Substitutions in a minibinder against a glycerol uptake antiterminator

The target was the glycerol uptake operon antiterminator regulatory protein from Bacillaceae.

Target sequence: MPKITNMVQSQVIASIKKEKDIEKAIKAEADITFLLTGNLINTKDYIDRLRHAGKKVFVHIDFIEGISNTPSAIQYIAQKWRPTGIITTKSNLIKYANEEGLLTIQRIFLIDHSGMKKGIDIAHKCKPHAIEVLPGLMPNIIDNLTKQTRLPIIAGGLISNKNEILQGLRAGALAISTGDPKLWNLGL

Starting minibinder sequence: DIMLELEELFESLEDKSPEDAEKVKAQAAEIVSKEDDPKKREELLASFKRLVKNYWKFKRKNQ

Backbone model:
């Protein structure tokens, strides 16, 4: 847990959804990047470009084309791609990534409030370093999560202005992830 | 993976407006049709529709 909290220097995380936005992330104040695009052929190059620019890189493996849901896929990522960590909704992959020494973020998509306890229970069993919640736009969801777990909360999903970022931070999020490059240089 | 597809659809809302609501509902229905249990299909679709409605309500309120 302390590893991710110590790593956060900017409270805005750059979520890179398009290859064309990698250069914008490299030039941005945001020091942590979430890579939400790529495939088996190009993802290492994306990670290398970001790392060479001094960025911390978390790969969202659910969105990387070609990754199998297996221990060997995680072992390959850890040994060959060498990201800072991974993000996934698949709790078994969190456990495998922890064994490889990667930092891990359990992503939880809350389609409704009833799934929150289940998502927290899963996270407590697989022991990620943080939880990323979607949708993270509504501060009451963040507030409820922080009351039910001591894991750091990263809020993401469709955040498009500074006021929404501030509301999420005020509700208790460690950091806010956004795919909007206009928000990567806010100086928070 | 039905939940991943719904997550991707939800994230696509950043490029859409409330005028696209019927298209989004139709796409969600197609995604959830892959669930074999009729009760789970109905519940999942209803929950997704509420999430989308709440998203646009929140955006309008916080413009």

All structures and binding changes described here were computed, and none was checked by experiment.

The first design applied F10L+E14D+F48A to the starting binder. Phe10 had rested on the target's Phe109, Pro135 and Leu158, Glu14 had touched target Leu158 and paired with Lys17, and Phe48 had met target Ile111. The combination was predicted to be strongly deleterious, and no reliable bound arrangement emerged. All three side chains became smaller, so they may have fallen short of their partners.

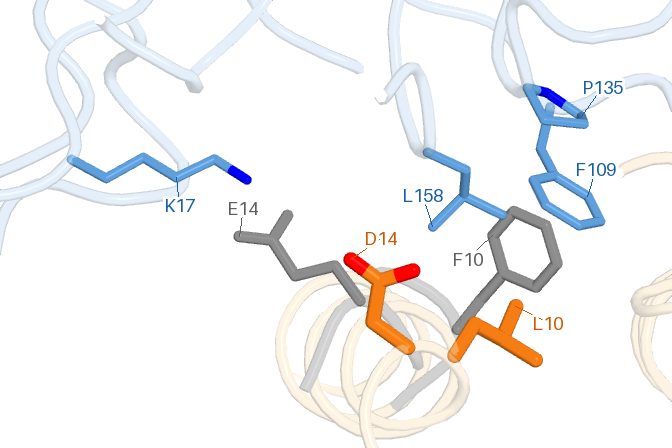
F10L and E14D near target Lys17, Phe109, Pro135 and Leu158, with old side chains in gray, new ones in orange and target residues in blue. In every panel, a dashed line is a polar contact in that particular model; the discussion ignores those that don't recur across predictions.

With the starting binder still the current lead, L4A+K59Q changed Leu4, which touched target Phe63, and Lys59. That lysine lay against target Leu137, hydrogen-bonded to Ser160 and the Leu158 backbone, and formed a salt bridge with Glu164. The modelled interaction got much weaker, leaving the binder's placement uncertain. Glutamine cannot supply the charge for that salt bridge, although trimming Leu4 could also have mattered.

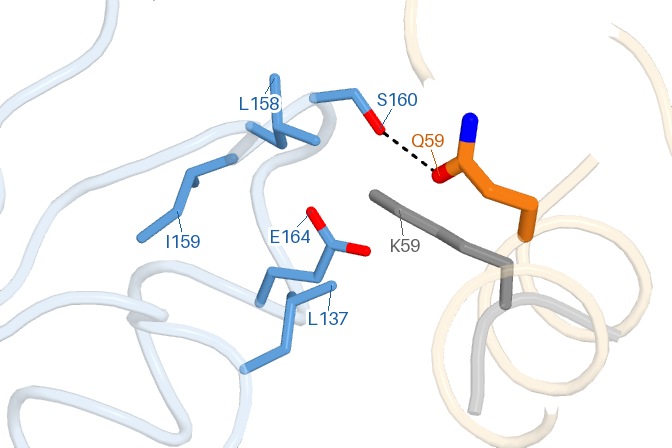
K59Q beside target Leu137, Leu158, Ser160 and Glu164.

In D1L+E8A+N54R, the binder gave up Asp1, which had no stable partner, Glu8, which touched target Phe63, and Asn54, which grazed target Met138. The set was predicted to be neutral and was not carried forward. Arg54 settled against Met138, while Ala8 lost Phe63 and binder Glu11 lost its salt bridge to target Lys17. Small gains and losses may have cancelled.

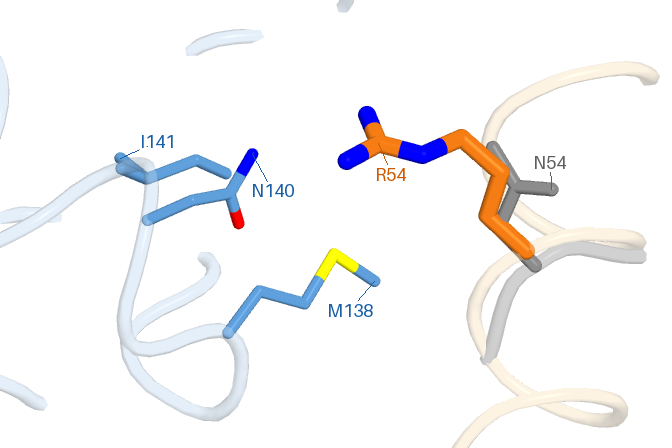
N54R with target Met138, Asn140 and Ile141.

F48Y+L51K+K59N altered the binder's third helix, where Phe48 touched target Ile111, Leu51 covered target Phe109, Ile111 and Pro135, and Lys59 bonded to target Leu158, Ser160 and Glu164. These substitutions were predicted to destabilize the complex severely. No dependable pose remained to inspect, but burying a lysine among nonpolar groups is usually costly, and asparagine probably could not replace Lys59's reach or charge.

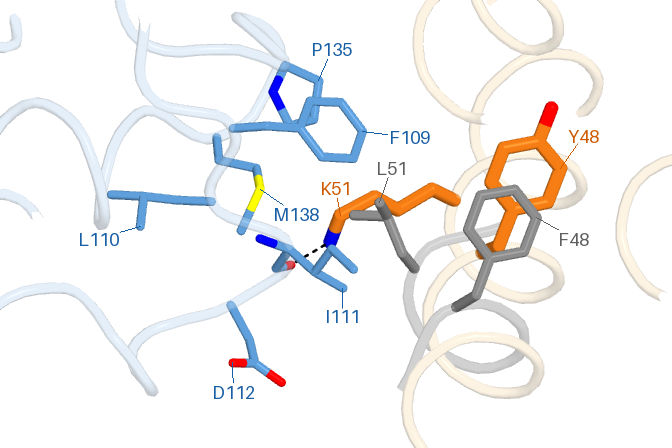
L51K and F48Y near target Phe109, Ile111 and Pro135.

Next came L4R+F10K+Y55V. Leu4 had contacted target Phe63, Phe10 the patch of target Phe109, Pro135 and Leu158, and Tyr55 target Leu137 and Leu158. Predicted binding weakened sharply, and the binder could not be placed with confidence. Two hydrophobic side chains had become charged and an aromatic one had shrunk, which plausibly left these greasy surfaces poorly covered.

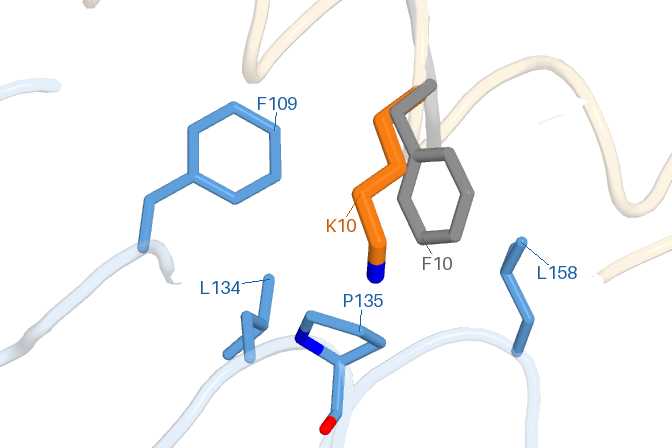
F10K, superimposed on the earlier design's pose, with target Phe109, Leu134, Pro135 and Leu158.

E11S+L51F replaced Glu11, which formed salt bridges with target Lys17 and Arg107, and Leu51, which sat on target Phe109, Ile111 and Pro135. The pair was predicted to be deleterious. Ser11 merely brushed target Leu158, and Phe51 kept Pro135 but otherwise shifted to target Met138 and Leu158. Binder Glu14 also lost its bridge to Lys17. New contacts elsewhere, including binder Arg50 with target Asp112, apparently did not compensate.

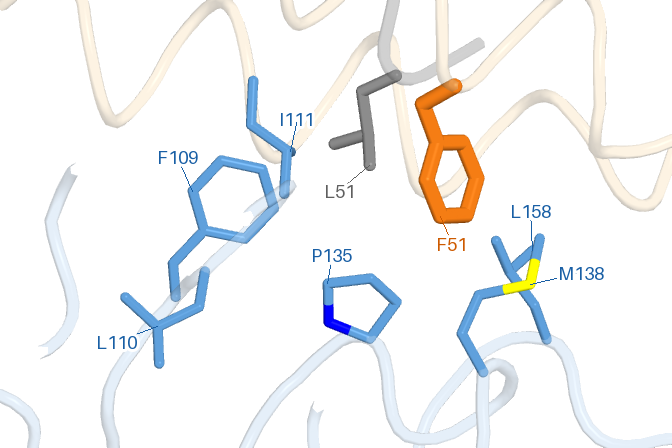
L51F among target Phe109, Ile111, Pro135, Met138 and Leu158.

E14W+F58Y exchanged Glu14, the partner of target Lys17 and Leu158, and Phe58, which lay on target Leu137, Met138, Pro139 and Glu164. The modelled interaction got stronger, and this design became the current lead. Trp14 spread across target Leu158, Ile159, Ser160 and Asp180, while Tyr58 hydrogen-bonded to target Gln167. The broad indole ring, the added hydroxyl or both may have outweighed the lost salt bridge.

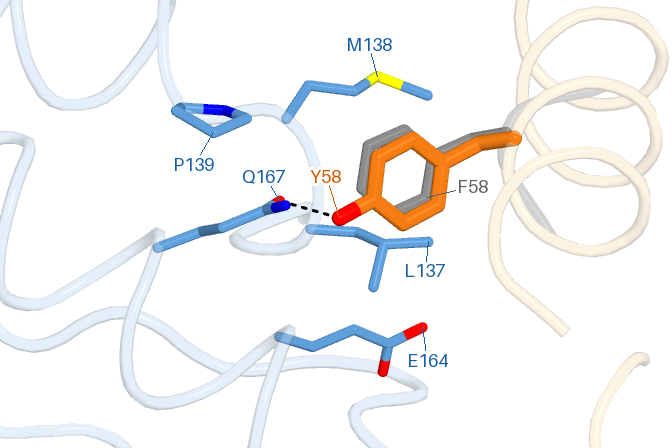
F58Y with target Leu137, Met138, Pro139, Glu164 and Gln167.

On that background, E7L+E11T+L51M changed Glu7 and Glu11, which both paired with target Arg107, the latter also with Lys17, and Leu51, which touched target Phe109 and Pro135. A large destabilization was predicted, with no trustworthy binding geometry. Removing both acids may have left the target's positive charges unpartnered, though the methionine's effect could not be separated out.

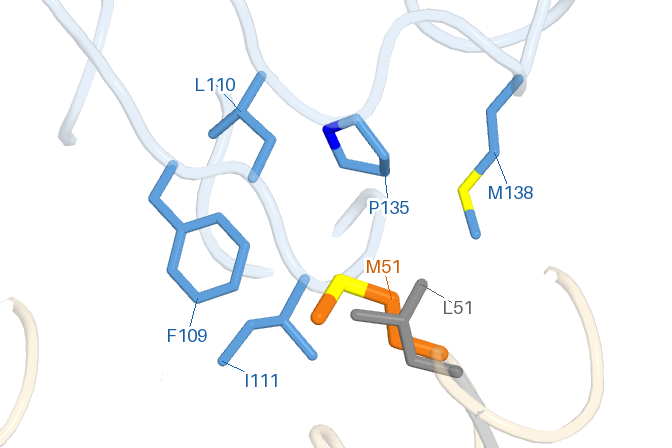
L51M near target Phe109, Ile111, Pro135 and Met138.

M3W+S47Y involved Met3, which leaned on target Phe109 and Ile111, and Ser47, which touched Ile111 and hydrogen-bonded to target Asp112. This design was predicted to be highly deleterious, and its docking was unresolved. Two bulky rings around Ile111 may have been more than the space allowed.

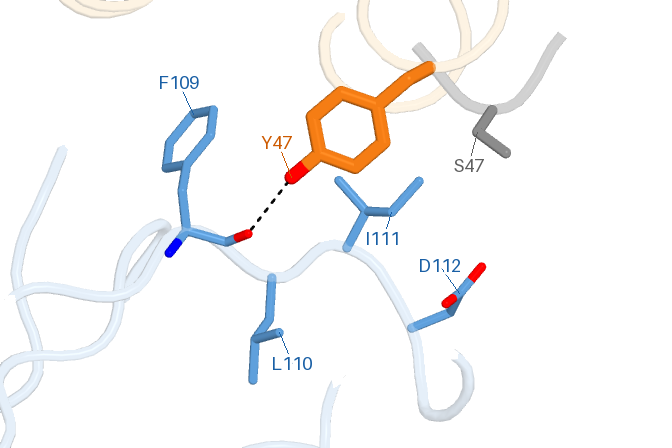
S47Y beside target Phe109, Leu110, Ile111 and Asp112.

Another design carried L6F+N54D+K59I. Leu6 had skimmed target Phe109 and Ile111, Asn54 had grazed target Met138, and Lys59 had made its polar bonds to target Leu158, Ser160 and Glu164. The modelled interaction became far weaker. Phe6 packed against Ile111, but Asp54 found no lasting partner and Ile59 retained only target Leu137. Loss of the lysine's network seemed the likeliest cause.

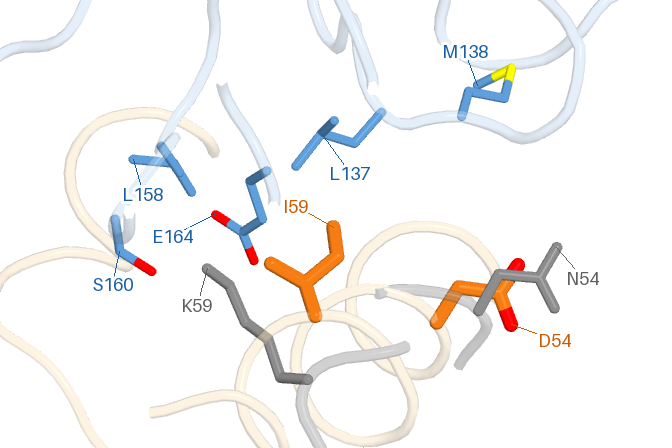
K59I and N54D with target Leu137, Met138, Leu158, Ser160 and Glu164.

E7M+E8M replaced neighboring glutamates on the binder's first helix. Glu7 had paired with target Arg107 and touched Phe109, and Glu8 had rested on target Phe63. The pair was predicted to stabilize the complex and joined the current lead. Met7 reached target Asp62, Phe63, Arg107, Phe109 and Leu134, while Met8 stayed on Phe63. Flexible nonpolar chains probably suited this partly aromatic surface, especially with binder Glu11 still balancing Arg107.

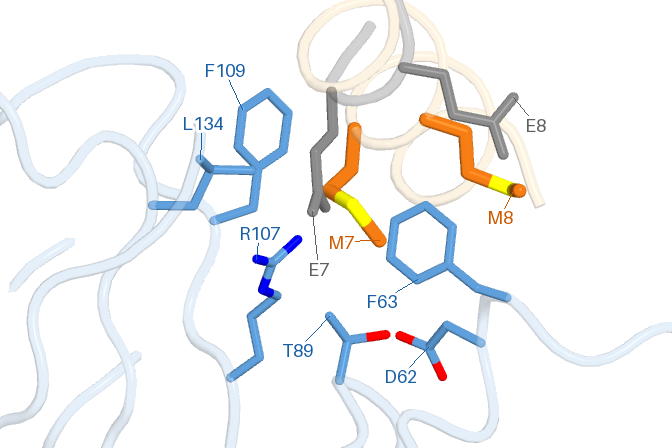
E7M and E8M near target Asp62, Phe63, Arg107, Phe109 and Leu134.

In A21T+Y55E+K57G, only Tyr55 had been in steady contact with the target, at Leu137 and Leu158. The result was a weaker modelled interaction. Glu55 kept only Leu158, and binder Trp14 slipped off target Leu158 and Ile159. Reduced packing could have contributed, as could glycine at position 57, since glycine tends to loosen a helix even away from an interface.

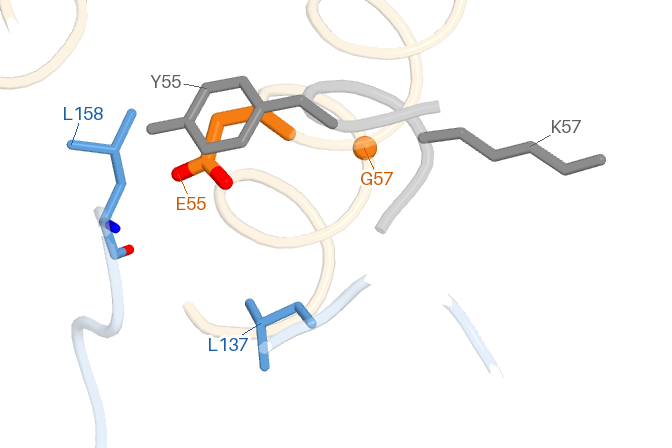
Y55E and K57G with target Leu137 and Leu158.

S33A+Y55E+K61Q replaced the same tyrosine, this time along with Ser33 and Lys61, neither of which consistently touched the target. The combination was predicted to be beneficial and became the current lead. Here Glu55 lay against target Pro135 and Leu137, and binder Glu11 gained target Leu36. These contacts did not clearly explain the gain. Y55E had now appeared with opposite outcomes, suggesting that its companions mattered, perhaps because alanine and glutamine suit helices better than threonine and glycine.

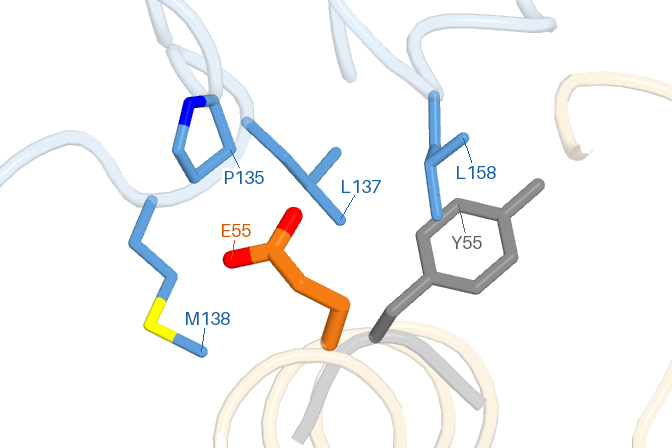
Y55E beside target Pro135, Leu137, Met138 and Leu158.

E11M+E55R then changed Glu11, which bridged target Lys17 and Arg107 and touched Leu36 and Phe63, and Glu55, which sat on target Pro135 and Leu137. The complex was predicted to be greatly destabilized, and no convincing pose was found. With binder positions 7 and 14 already uncharged, Glu11 may have been the essential partner for those basic residues. The charge reversal at position 55 could have added to the cost.

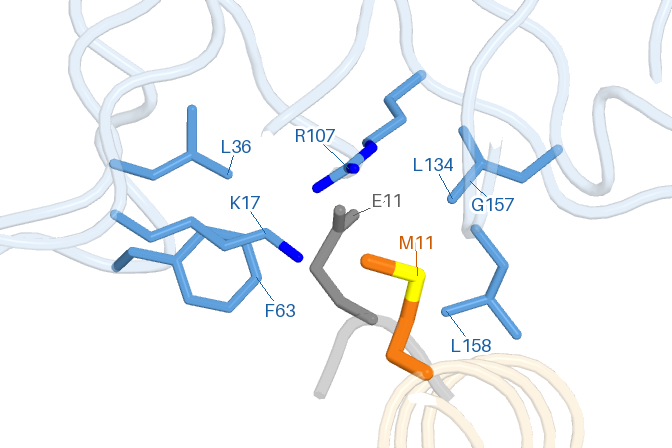
E11M among target Lys17, Leu36, Phe63 and Arg107.

M3V+S47R+L51F acted on adjoining contacts: Met3 with target Phe109 and Ile111, Ser47 with Ile111, and Leu51 with Phe109 and target Pro135. The prediction was strongly deleterious, and the binder's position was left in doubt. A shorter, branched valine and two larger side chains may together have spoiled the fit around this patch.

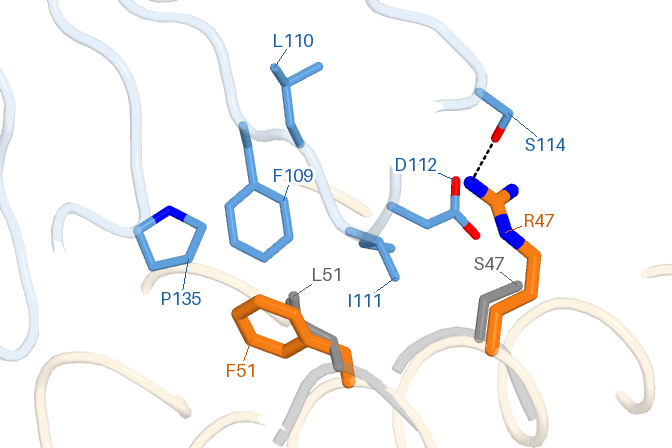
L51F and S47R near target Phe109, Ile111, Asp112 and Pro135.

E55Q+K59I replaced Glu55, next to target Pro135 and Leu137, and Lys59, bonded to target Leu158, Ser160 and Glu164. The modelled interaction weakened greatly. Gln55 made its own hydrogen bond to the Leu158 backbone, but Ile59 held no stable contact, and binder Tyr58 lost its bond to target Gln167. As in the earlier designs lacking Lys59, its polar network appeared hard to replace.

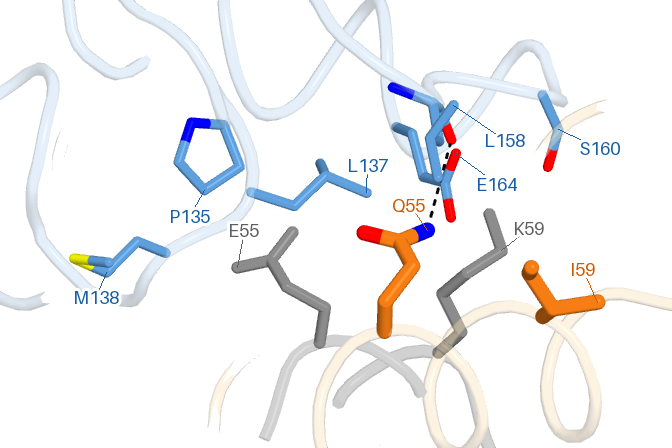
E55Q and K59I with target Pro135, Leu137, Leu158, Ser160 and Glu164.

M3L+E55P substituted Met3, on target Phe109 and Ile111, and Glu55, on target Pro135 and Leu137. The two were predicted to destabilize the complex substantially. Leu3 preserved its predecessor's partners, whereas Pro55 disengaged from the target. Proline was the more likely culprit, because it lacks the backbone hydrogen-bond donor that a helix relies on.

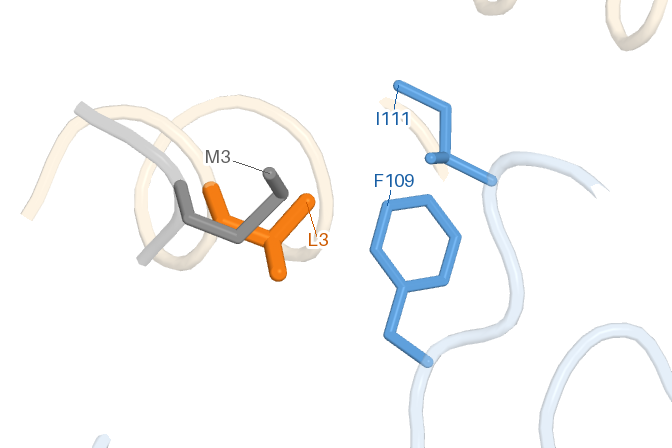
M3L beside target Phe109 and Ile111.

F10G+L44A+Y58I changed Phe10, nestled among target Phe109, Leu134, Pro135 and Leu158, and Leu44, which just reached target Ile111. It also replaced Tyr58, which covered target Leu137, Met138 and Pro139 and bonded to Gln167. This set was predicted to be severely deleterious and yielded no reliable complex. Removing two aromatic rings probably sacrificed much packing, and glycine may also have loosened the first helix.

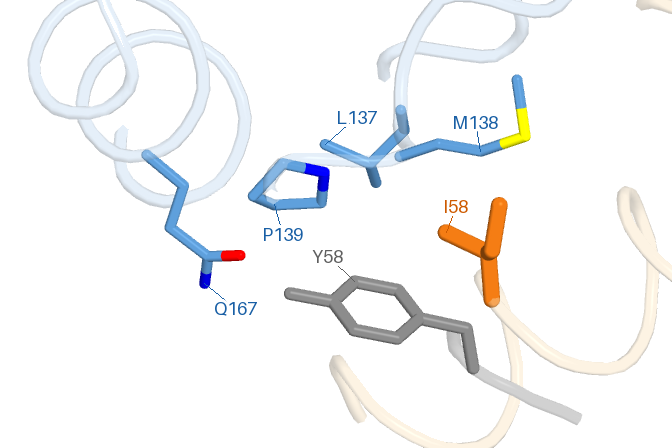
Y58I with target Leu137, Met138, Pro139 and Gln167.

The best design overall carried E7M+E8M+E14W+S33A+Y55E+F58Y+K61Q. Its modelled interaction was far stronger than that of the starting binder, and its interface was predicted with confidence.

Final sequence: DIMLELMMLFESLWDKSPEDAEKVKAQAAEIVAKEDDPKKREELLASFKRLVKNEWKYKRQNQ

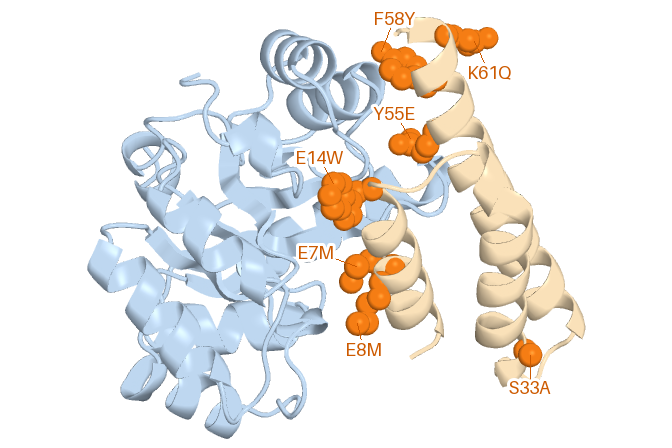
The whole final complex, with the target in pale blue, the binder in pale orange and side chains that differ from the start as orange spheres.

For this target, the predictions favored a hydrophobic center, with binder Met3, Phe10, Phe48 and Leu51 covering target Phe109, Ile111 and Pro135, and a small residue at binder position 47. They also favored methionines at positions 7 and 8 by target Phe63, a broad tryptophan at 14, which ended up against target Lys17, Gly179 and Asp180, and a tyrosine at 58 bonded to target Gln167. Two charged binder residues appeared worth keeping: Glu11, facing target Lys17 and Arg107, and Lys59, facing target Leu158, Ser160 and Glu164. Position 55 accepted tyrosine or, with suitable companions, glutamate.

The predictions disfavored designs that shrank or charged the hydrophobic center, added bulk around target Ile111, removed either charged anchor, or put glycine or proline into the binding helices. Because every design combined substitutions, these preferences for individual positions remained inferences.